The target was the bacterial PTS EIIA type-2 domain-containing protein.

Target sequence: MKLVDILEPGRIVHRLAATTKAQVLRELVQRGLVPPEANTELGVADEDQIVRVLEERERLGSTGIKDGLAIPHGKLERIDQIVACLGLAPQGIDFGALDGQPSRIFIVLLAPESAGGLHLKALARISRVFSDASLHQRLLDAADVETVWREITAEDQRY

Starting binder sequence: MKKSKEEIEIEILEFIADQTLMDILQYTSDLEVFEKIEEILDKYISSDIEEKIELVKMLIKLLEEVINQ

Structure prediction before any mutation:
Amino acid sequence: MKLVDILEPGRIVHRLAATTKAQVLRELVQRGLVPPEANTELGVADEDQIVRVLEERERLGSTGIKDGLAIPHGKLERIDQIVACLGLAPQGIDFGALDGQPSRIFIVLLAPESAGGLHLKALARISRVFSDASLHQRLLDAADVETVWREITAEDQRY
Amino acid sequence: MKKSKEEIEIEILEFIADQTLMDILQYTSDLEVFEKIEEILDKYISSDIEEKIELVKMLIKLLEEVINQ
Repeated sequence: MKLVDILEPGRIVHRLAATTKAQVLRELVQRGLVPPEANTELGVADEDQIVRVLEERERLGSTGIKDGLAIPHGKLERIDQIVACLGLAPQGIDFGALDGQPSRIFIVLLAPESAGGLHLKALARISRVFSDASLHQRLLDAADVETVWREITAEDQRY
Repeated sequence: MKKSKEEIEIEILEFIADQTLMDILQYTSDLEVFEKIEEILDKYISSDIEEKIELVKMLIKLLEEVINQ
């Protein structure tokens, strides 16, 4: 699968305001996964459940990985396709990564309950695309969502 | 709802794979390692339980290799 198959520009949060792990999960859900106004797929009424499934996975072991990337994820029964969002925090947020570094790039994945490990495939794709630390810096330096999306699209095509 | 034995085993295996992957990603940014991970997980979804077990064993071996570098 390609990263551009599960992510779209409308789900990119260019600058996260959160300063704590709990705050960042809720902000990503509010701004990246559910619109401020009701939507037919996921909406404001789903916010608390989505935060809960992300927190439940996070309690079993942090999804903050090395080099400032975090990939919070969880399963949700009411969806039938992966839904993803991306958020940037150049200031860094303590997300509990094993290397002790703050996380600056957050990619959230929601996967269907019945998908048979589809989230694993998505995690692997994200890892491969984000293996190059120069991409991380180009995203953090990007001035707007359109530039972020262009950088991701170009990198996703390389692998 | 009650899950079958196989459904429970698949869920356990998926969690082991999930956590093994997160652990690998904390130790390395090596593109060749990520390519191997993607190849393993491309096969995982269409595999039966016995093949899934062998694929997860390959992930665990990869984790051992990156820890020992």

All structures and effects on binding were computational predictions, and none was confirmed by experiment.

## Mutant 1: M58E

Met58, in helix 3 of the binder, had no stable contact with the target. Its replacement by glutamate was predicted to leave binding essentially unchanged, so the starting design remained the parent sequence. Glu58 also lacked a partner, which probably explained why the added charge mattered so little.

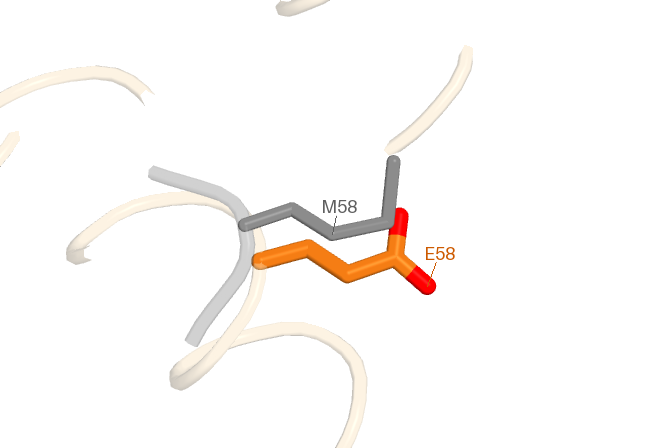
M58E, with the old side chain in gray and the new one in orange; target residues, blue in the close-ups, are too distant to appear here. Here and below, any dashes link polar atoms that lie close in one sampled model; only those that persist from model to model count as bonds in the text.

## Mutant 2: I16V

Ile16 lay in binder helix 1 and made no consistent contact with the target. Shortening it to valine had no appreciable effect on predicted binding, and the mutation was dropped. Val16 was equally uninvolved, suggesting that the missing carbon had played no part at the interface.

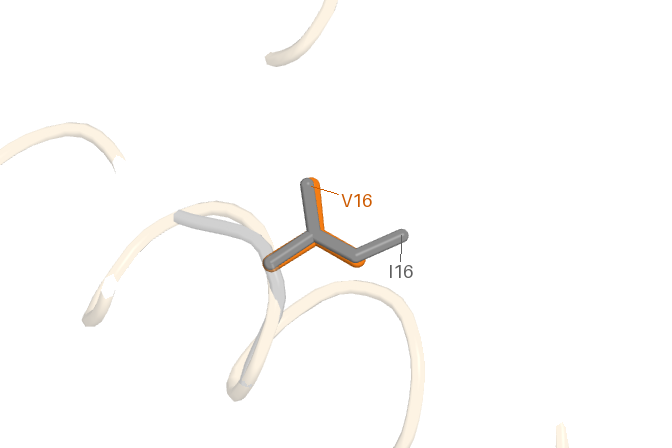
I16V, with no target residue near enough to be drawn.

## Mutant 3: Y27F

This mutation removed the hydroxyl from Tyr27, a helix 1 residue that only grazed the target's Lys66. The mutant was predicted to bind much like the parent sequence, which was retained. Phe27 brushed the same lysine, so the hydroxyl appeared dispensable.

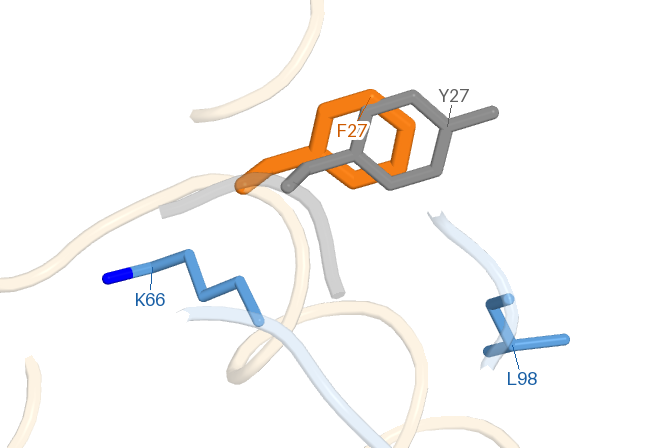
Y27F beside target residues Lys66 and Leu98.

## Mutant 4: M22S and E38A

Met22 in binder helix 1 packed against the target's Thr63, His73 and Leu123. Glu38 in helix 2 rested on target Ala124 and Arg125 and formed salt bridges with Arg125 and Arg128. Changing them to serine and alanine, respectively, was predicted to impair binding, and both mutations were discarded.

Ser22 hydrogen-bonded to target Arg57 but retained none of the methionine's packing, while Ala38 made no lasting contact. The combined loss of nonpolar surface and charge pairing was a plausible cause, although the share of each mutation could not be separated.

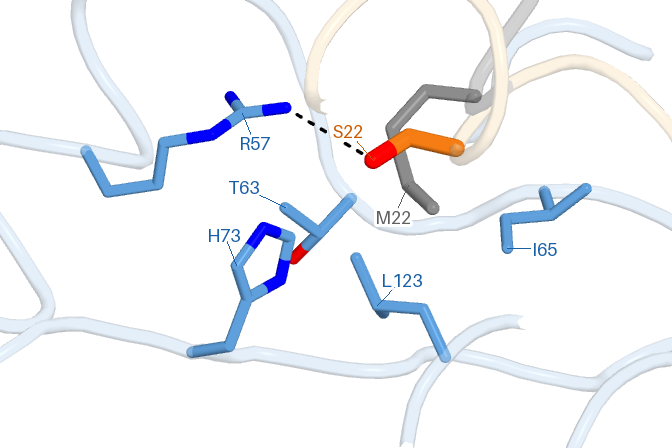
M22S with target residues Arg57, Thr63, Ile65, His73 and Leu123.

## Mutant 5: D18S

Asp18 in helix 1 formed a salt bridge with the target's Arg57, hydrogen-bonded to its His73 and His119, and lay against His73 and Leu120. With serine here, predicted binding stayed about the same, and the aspartate was kept. Ser18 made only a hydrogen bond to Arg57. The contacts did not explain why so much of this polar network could be lost without penalty.

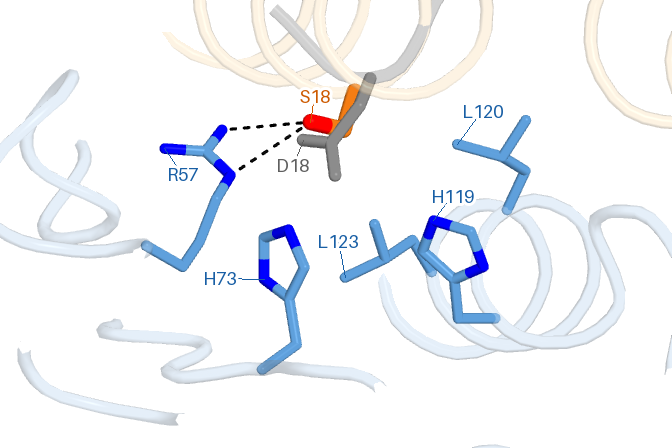
D18S among target residues Arg57, His73, His119 and Leu120.

## Mutant 6: F15M

Phe15, which packed from helix 1 onto the target's Leu60, was exchanged for methionine. The change was predicted to be neutral and was not adopted. Met15 had no persistent target contact, implying that the ring's hydrophobic contact had contributed little.

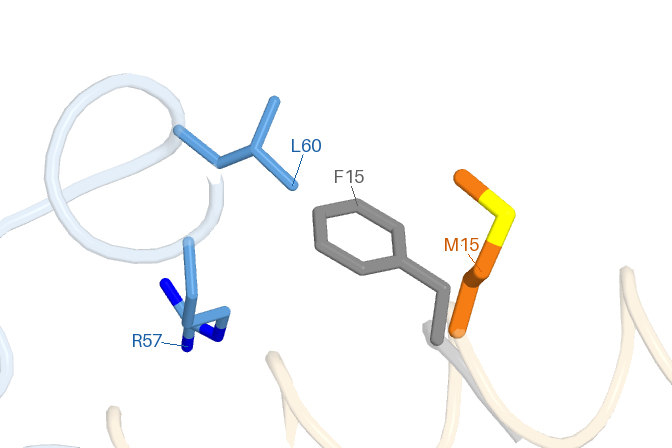
F15M near target residues Arg57 and Leu60.

## Mutant 7: E35Y

Glu35 in helix 2 lay against the target's Arg128 and paired with its charge. Tyrosine was predicted neither to improve nor to impair binding, leaving the parent sequence in place. Tyr35 gave up the salt bridge but still packed against Arg128. Aromatic rings can associate favorably with arginine, which may have offset the loss.

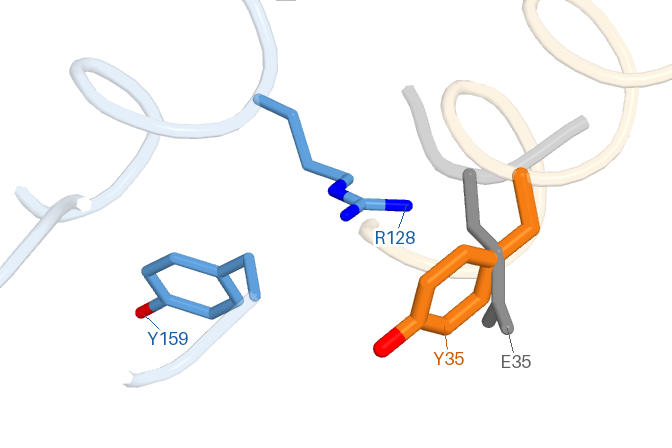
E35Y with target residues Arg128 and Tyr159.

## Mutant 8: E14K and L31F

Glu14 in helix 1 formed a salt bridge with target Lys75 and sat against Gly117, hydrogen-bonding to its backbone. Leu31 in helix 2 touched target Tyr159. Introducing lysine and phenylalanine made no clear difference to predicted binding, and neither was carried forward.

Lys14 lost both polar interactions and lay against target Gly117 and His119, while Phe31 reached Arg128 as well as Tyr159. Either the salt bridge was of little importance or the added packing compensated for it.

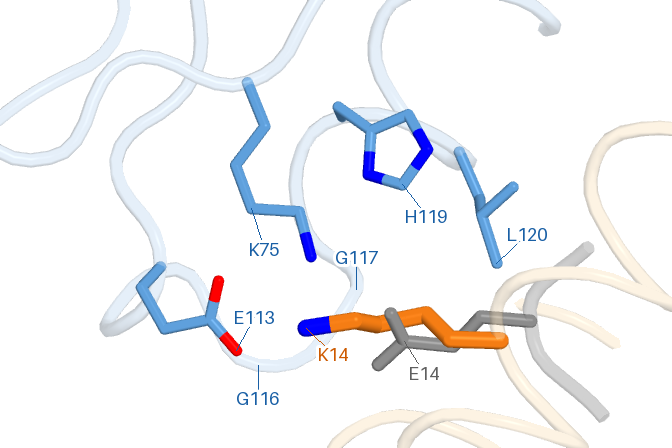
E14K with target residues including Lys75, Gly117 and His119.

## Mutant 9: L25F

Leu25 in helix 1 contacted the target's Ile65 and Ser127. Enlarging it to phenylalanine was predicted to improve binding, and this mutant became the parent sequence.

Phe25 preserved both contacts and extended to Leu123 and Ala124 on a target helix. Nearby, binder Leu21 shifted from target Leu123 to Leu120, and binder Gln26 and Leu41 gained packing against target Lys66 and Lys121, respectively. The larger ring probably filled the mostly nonpolar space between the target's loop and helix more completely than leucine had.

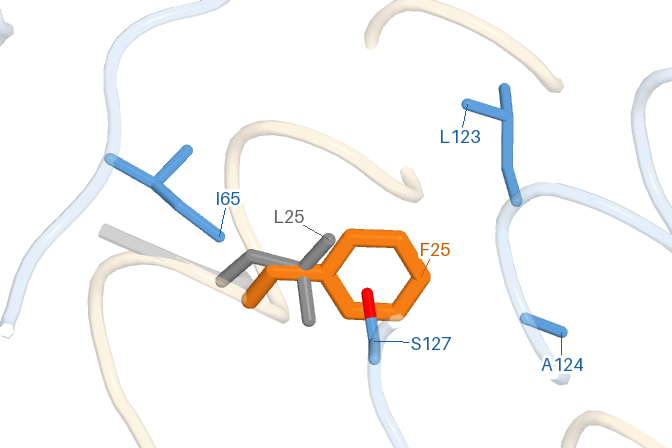
L25F with target residues Ile65, Leu123, Ala124 and Ser127.

## Mutant 10: Q19R

Gln19 in helix 1 hydrogen-bonded to the target's Arg57. When it became arginine, predicted binding remained comparable to that of the new parent sequence, and the mutation was set aside. Arg19 lost the bond and merely skimmed target Leu60, Gly61 and Ser62, suggesting that the interface depended little on this position.

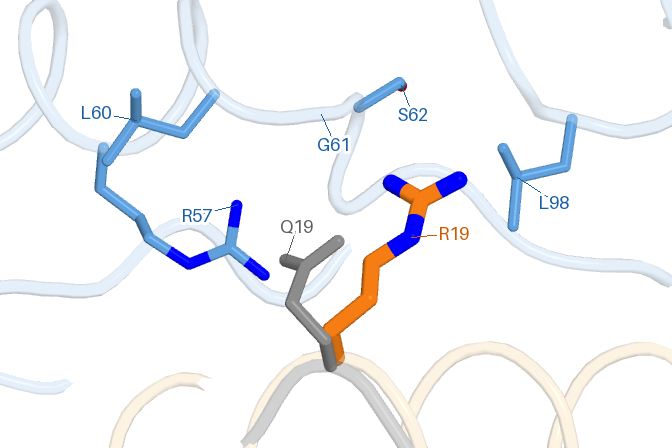
Q19R near target residues Arg57, Leu60, Gly61 and Ser62.

## Mutant 11: Q26A and L41V

Gln26 in helix 1 hydrogen-bonded to the backbone of target Lys66 and packed against Lys66 and Leu98. Leu41 in helix 2 rested on target Leu120 and Lys121. Trimming them to alanine and valine was predicted to have little net effect, and the pair was not kept.

Ala26 retained only the Leu98 contact, whereas Val41 still reached both of leucine's partners. New packing elsewhere, including binder Met22 against target Ile65, may have balanced the loss.

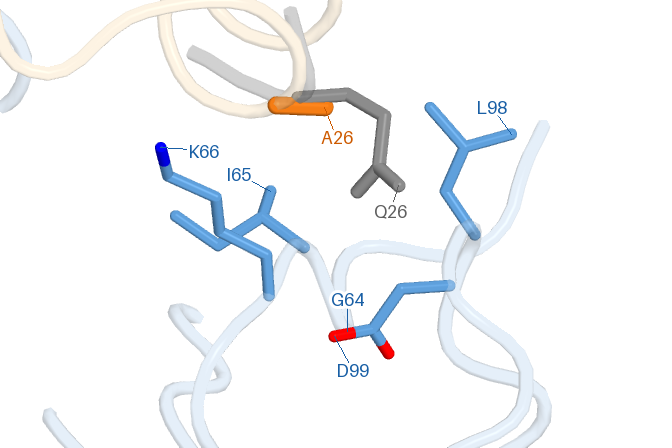
Q26A with target residues including Lys66 and Leu98.

## Mutant 12: Q26A and I45A

Alanine again replaced Gln26, the partner of target Lys66 and Leu98, and also replaced Ile45 in helix 2, which contacted target Gly117, Leu118 and Lys121. Predicted binding held steady, and the parent sequence stood. Ala26 stayed against Leu98, but Ala45 came only into glancing contact with target Gly116. The packing at this end of helix 2 therefore seemed to be of secondary importance.

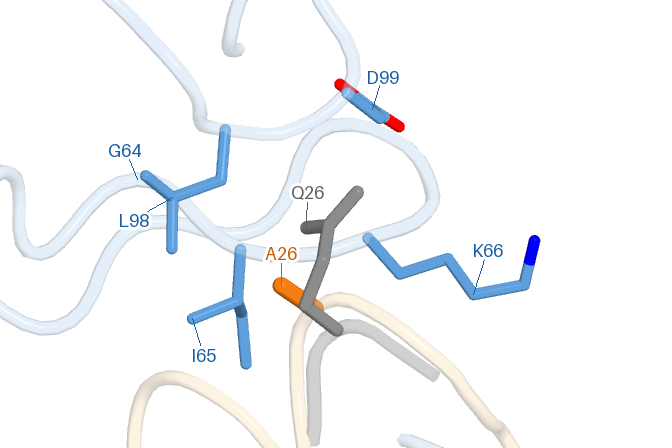
Q26A beside target residues Gly64, Ile65, Lys66, Leu98 and Asp99.

## Mutant 13: D18E and L31W

Binder Asp18 paired with the charge of target Arg57 and both touched and hydrogen-bonded to His73, while binder Leu31 lay against target Tyr159. No real change in binding was predicted on enlarging them to glutamate and tryptophan, so neither was adopted.

Glu18 reproduced the aspartate's interactions and added packing against target Leu120. Trp31 lost Tyr159 and scarcely reached Arg128, suggesting that a larger side chain need not find more target surface.

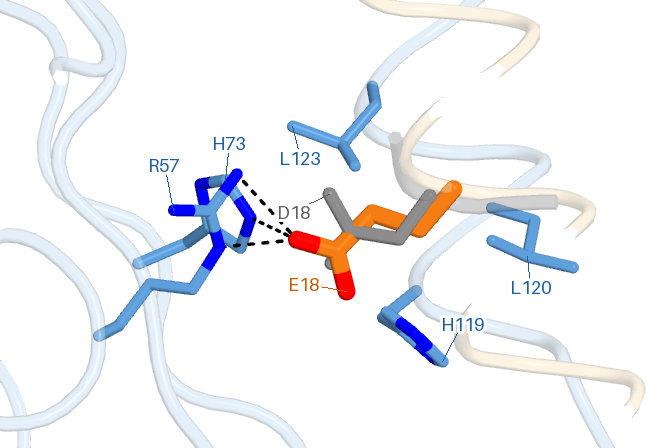
D18E with target residues Arg57, His73, His119 and Leu120.

## Mutant 14: S29W and E35Q

In the parent sequence, Ser29 in the loop between helices 1 and 2 hydrogen-bonded to target Lys66, and Glu35 leaned on target Arg128. The mutant carrying tryptophan and glutamine was predicted to bind about equally well and was not taken further.

Trp29 spread over target Ile65, Lys66, Ser127 and Ser131 and hydrogen-bonded to Asp67. However, binder Gln26 lost its hold on Lys66, and Gln35 hardly met Arg128. These losses may have cancelled any benefit from the indole.

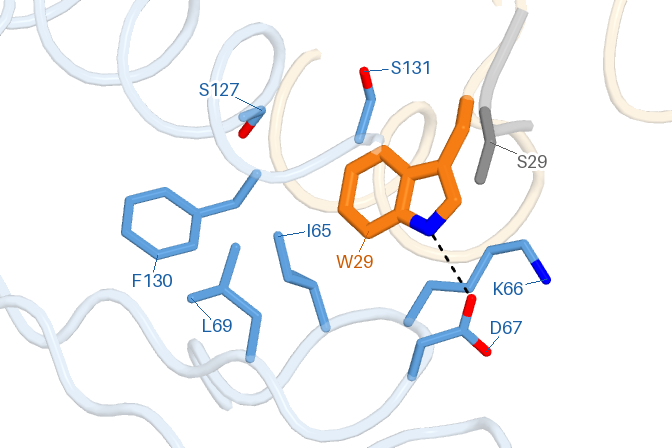
S29W among target residues including Ile65, Lys66, Asp67, Ser127 and Ser131.

## Mutant 15: Q26A and E38Q

Here the truncation of Gln26, which engaged target Lys66 and Leu98, was combined with neutralization of Glu38, which formed salt bridges with target Arg125 and Arg128. Binding was predicted to be largely unaffected, and both original residues stayed.

Ala26 again touched Leu98, and Gln38 hydrogen-bonded to Arg128. A negative charge at position 38 thus appeared unnecessary in this background, at least when a polar contact remained.

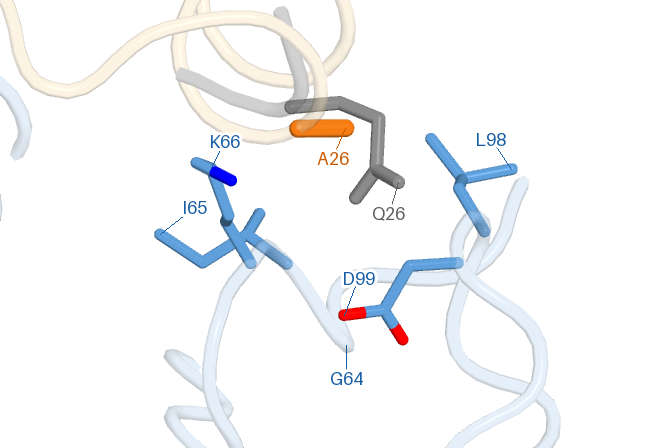
Q26A near target residues Ile65, Lys66 and Leu98.

## Mutant 16: L31Q and L41V

Two helix 2 leucines were changed: Leu31, which contacted target Tyr159, and Leu41, which contacted target Leu120 and Lys121. Together the mutations were predicted to improve binding, and both entered the parent sequence.

Gln31 stayed against Tyr159 and added hydrogen bonds to target Ser131 and to the side chain and backbone of Arg128. Val41 kept the existing contacts. An amide can both donate and accept hydrogen bonds, which probably suited this polar patch better than leucine or the aromatic residues tried earlier. L41V had also been part of a neutral pair, making Gln31 the likelier contributor, but neither mutation was tested alone.

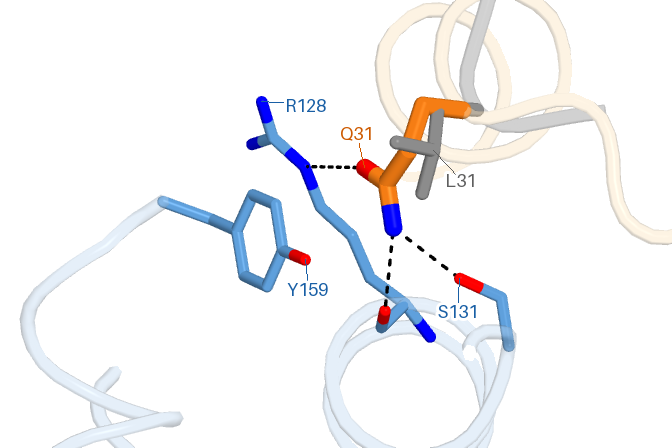
L31Q with target residues Arg128, Ser131 and Tyr159.

## Mutant 17: F15Q

In the updated parent sequence, Phe15 lay against the target's Arg57 and Leu60. Glutamine left predicted binding at about the same level and was not retained. Like methionine before it, Gln15 made no stable target contact, supporting the inference that the ring added little.

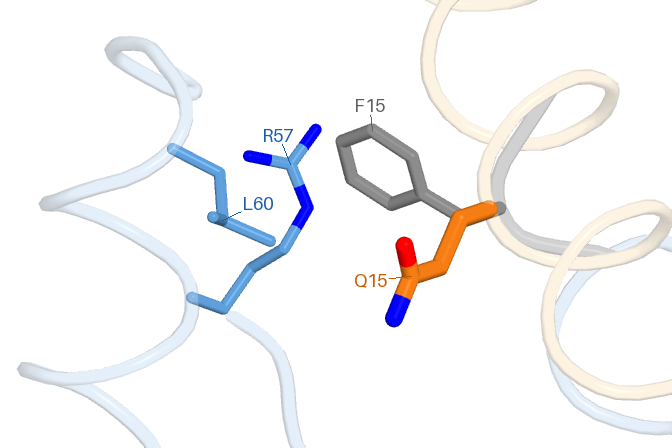
F15Q beside target residues Arg57 and Leu60.

## The final design and the target's preferences

The best design carried L25F, L31Q and L41V. These mutations were together predicted to improve binding over the starting design, and the interface was modelled with confidence.

Final binder sequence: MKKSKEEIEIEILEFIADQTLMDIFQYTSDQEVFEKIEEIVDKYISSDIEEKIELVKMLIKLLEEVINQ

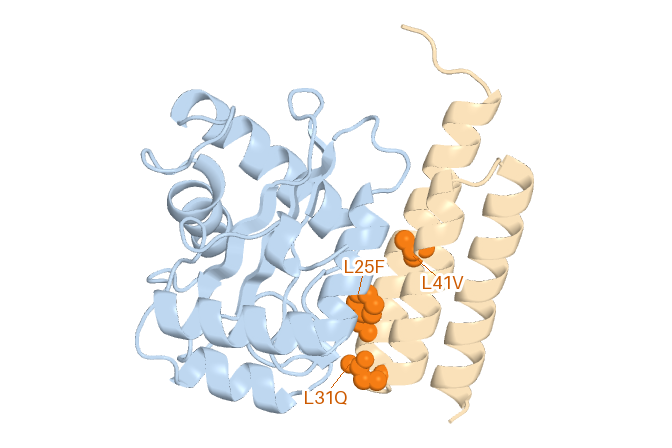
The final complex, with the target in pale blue, the binder in pale orange and the side chains that differ from the start as orange spheres.

The predictions favored a binder that presented helices 1 and 2 to the target, with nonpolar packing flanked by polar contacts. The clearest preference was for phenylalanine over leucine at position 25, against target Ile65, Leu123 and Ser127. Binder Ala17, Leu21, Val41 and Tyr44 covered target Leu120, while binder Phe34 lay over Ser127, Arg128 and Ser131. Of these supporting positions only 41 was varied, and it accommodated either leucine or valine.

At position 31, the predictions favored glutamine, in company with Val41, hydrogen-bonded to target Arg128 and Ser131. Mutants with aromatic residues there brought no gain. Binder Glu14, Asp18, Glu38 and Asp42 paired with target Lys75, Arg57, Arg125/Arg128 and Lys121, respectively. Acidic side chains thus matched this basic surface, although the first three could each give up their negative charge in some mutant without a predicted cost, and Asp42 was untested.

Binder positions 15, 19, 26, 29, 35 and 45 tolerated the substitutions tried, even when contacts came or went. The change to avoid, according to the predictions, was shrinking positions 22 and 38 together. The safer choice was a long nonpolar side chain such as methionine at 22, with glutamate or glutamine at 38 to reach the target's Arg128.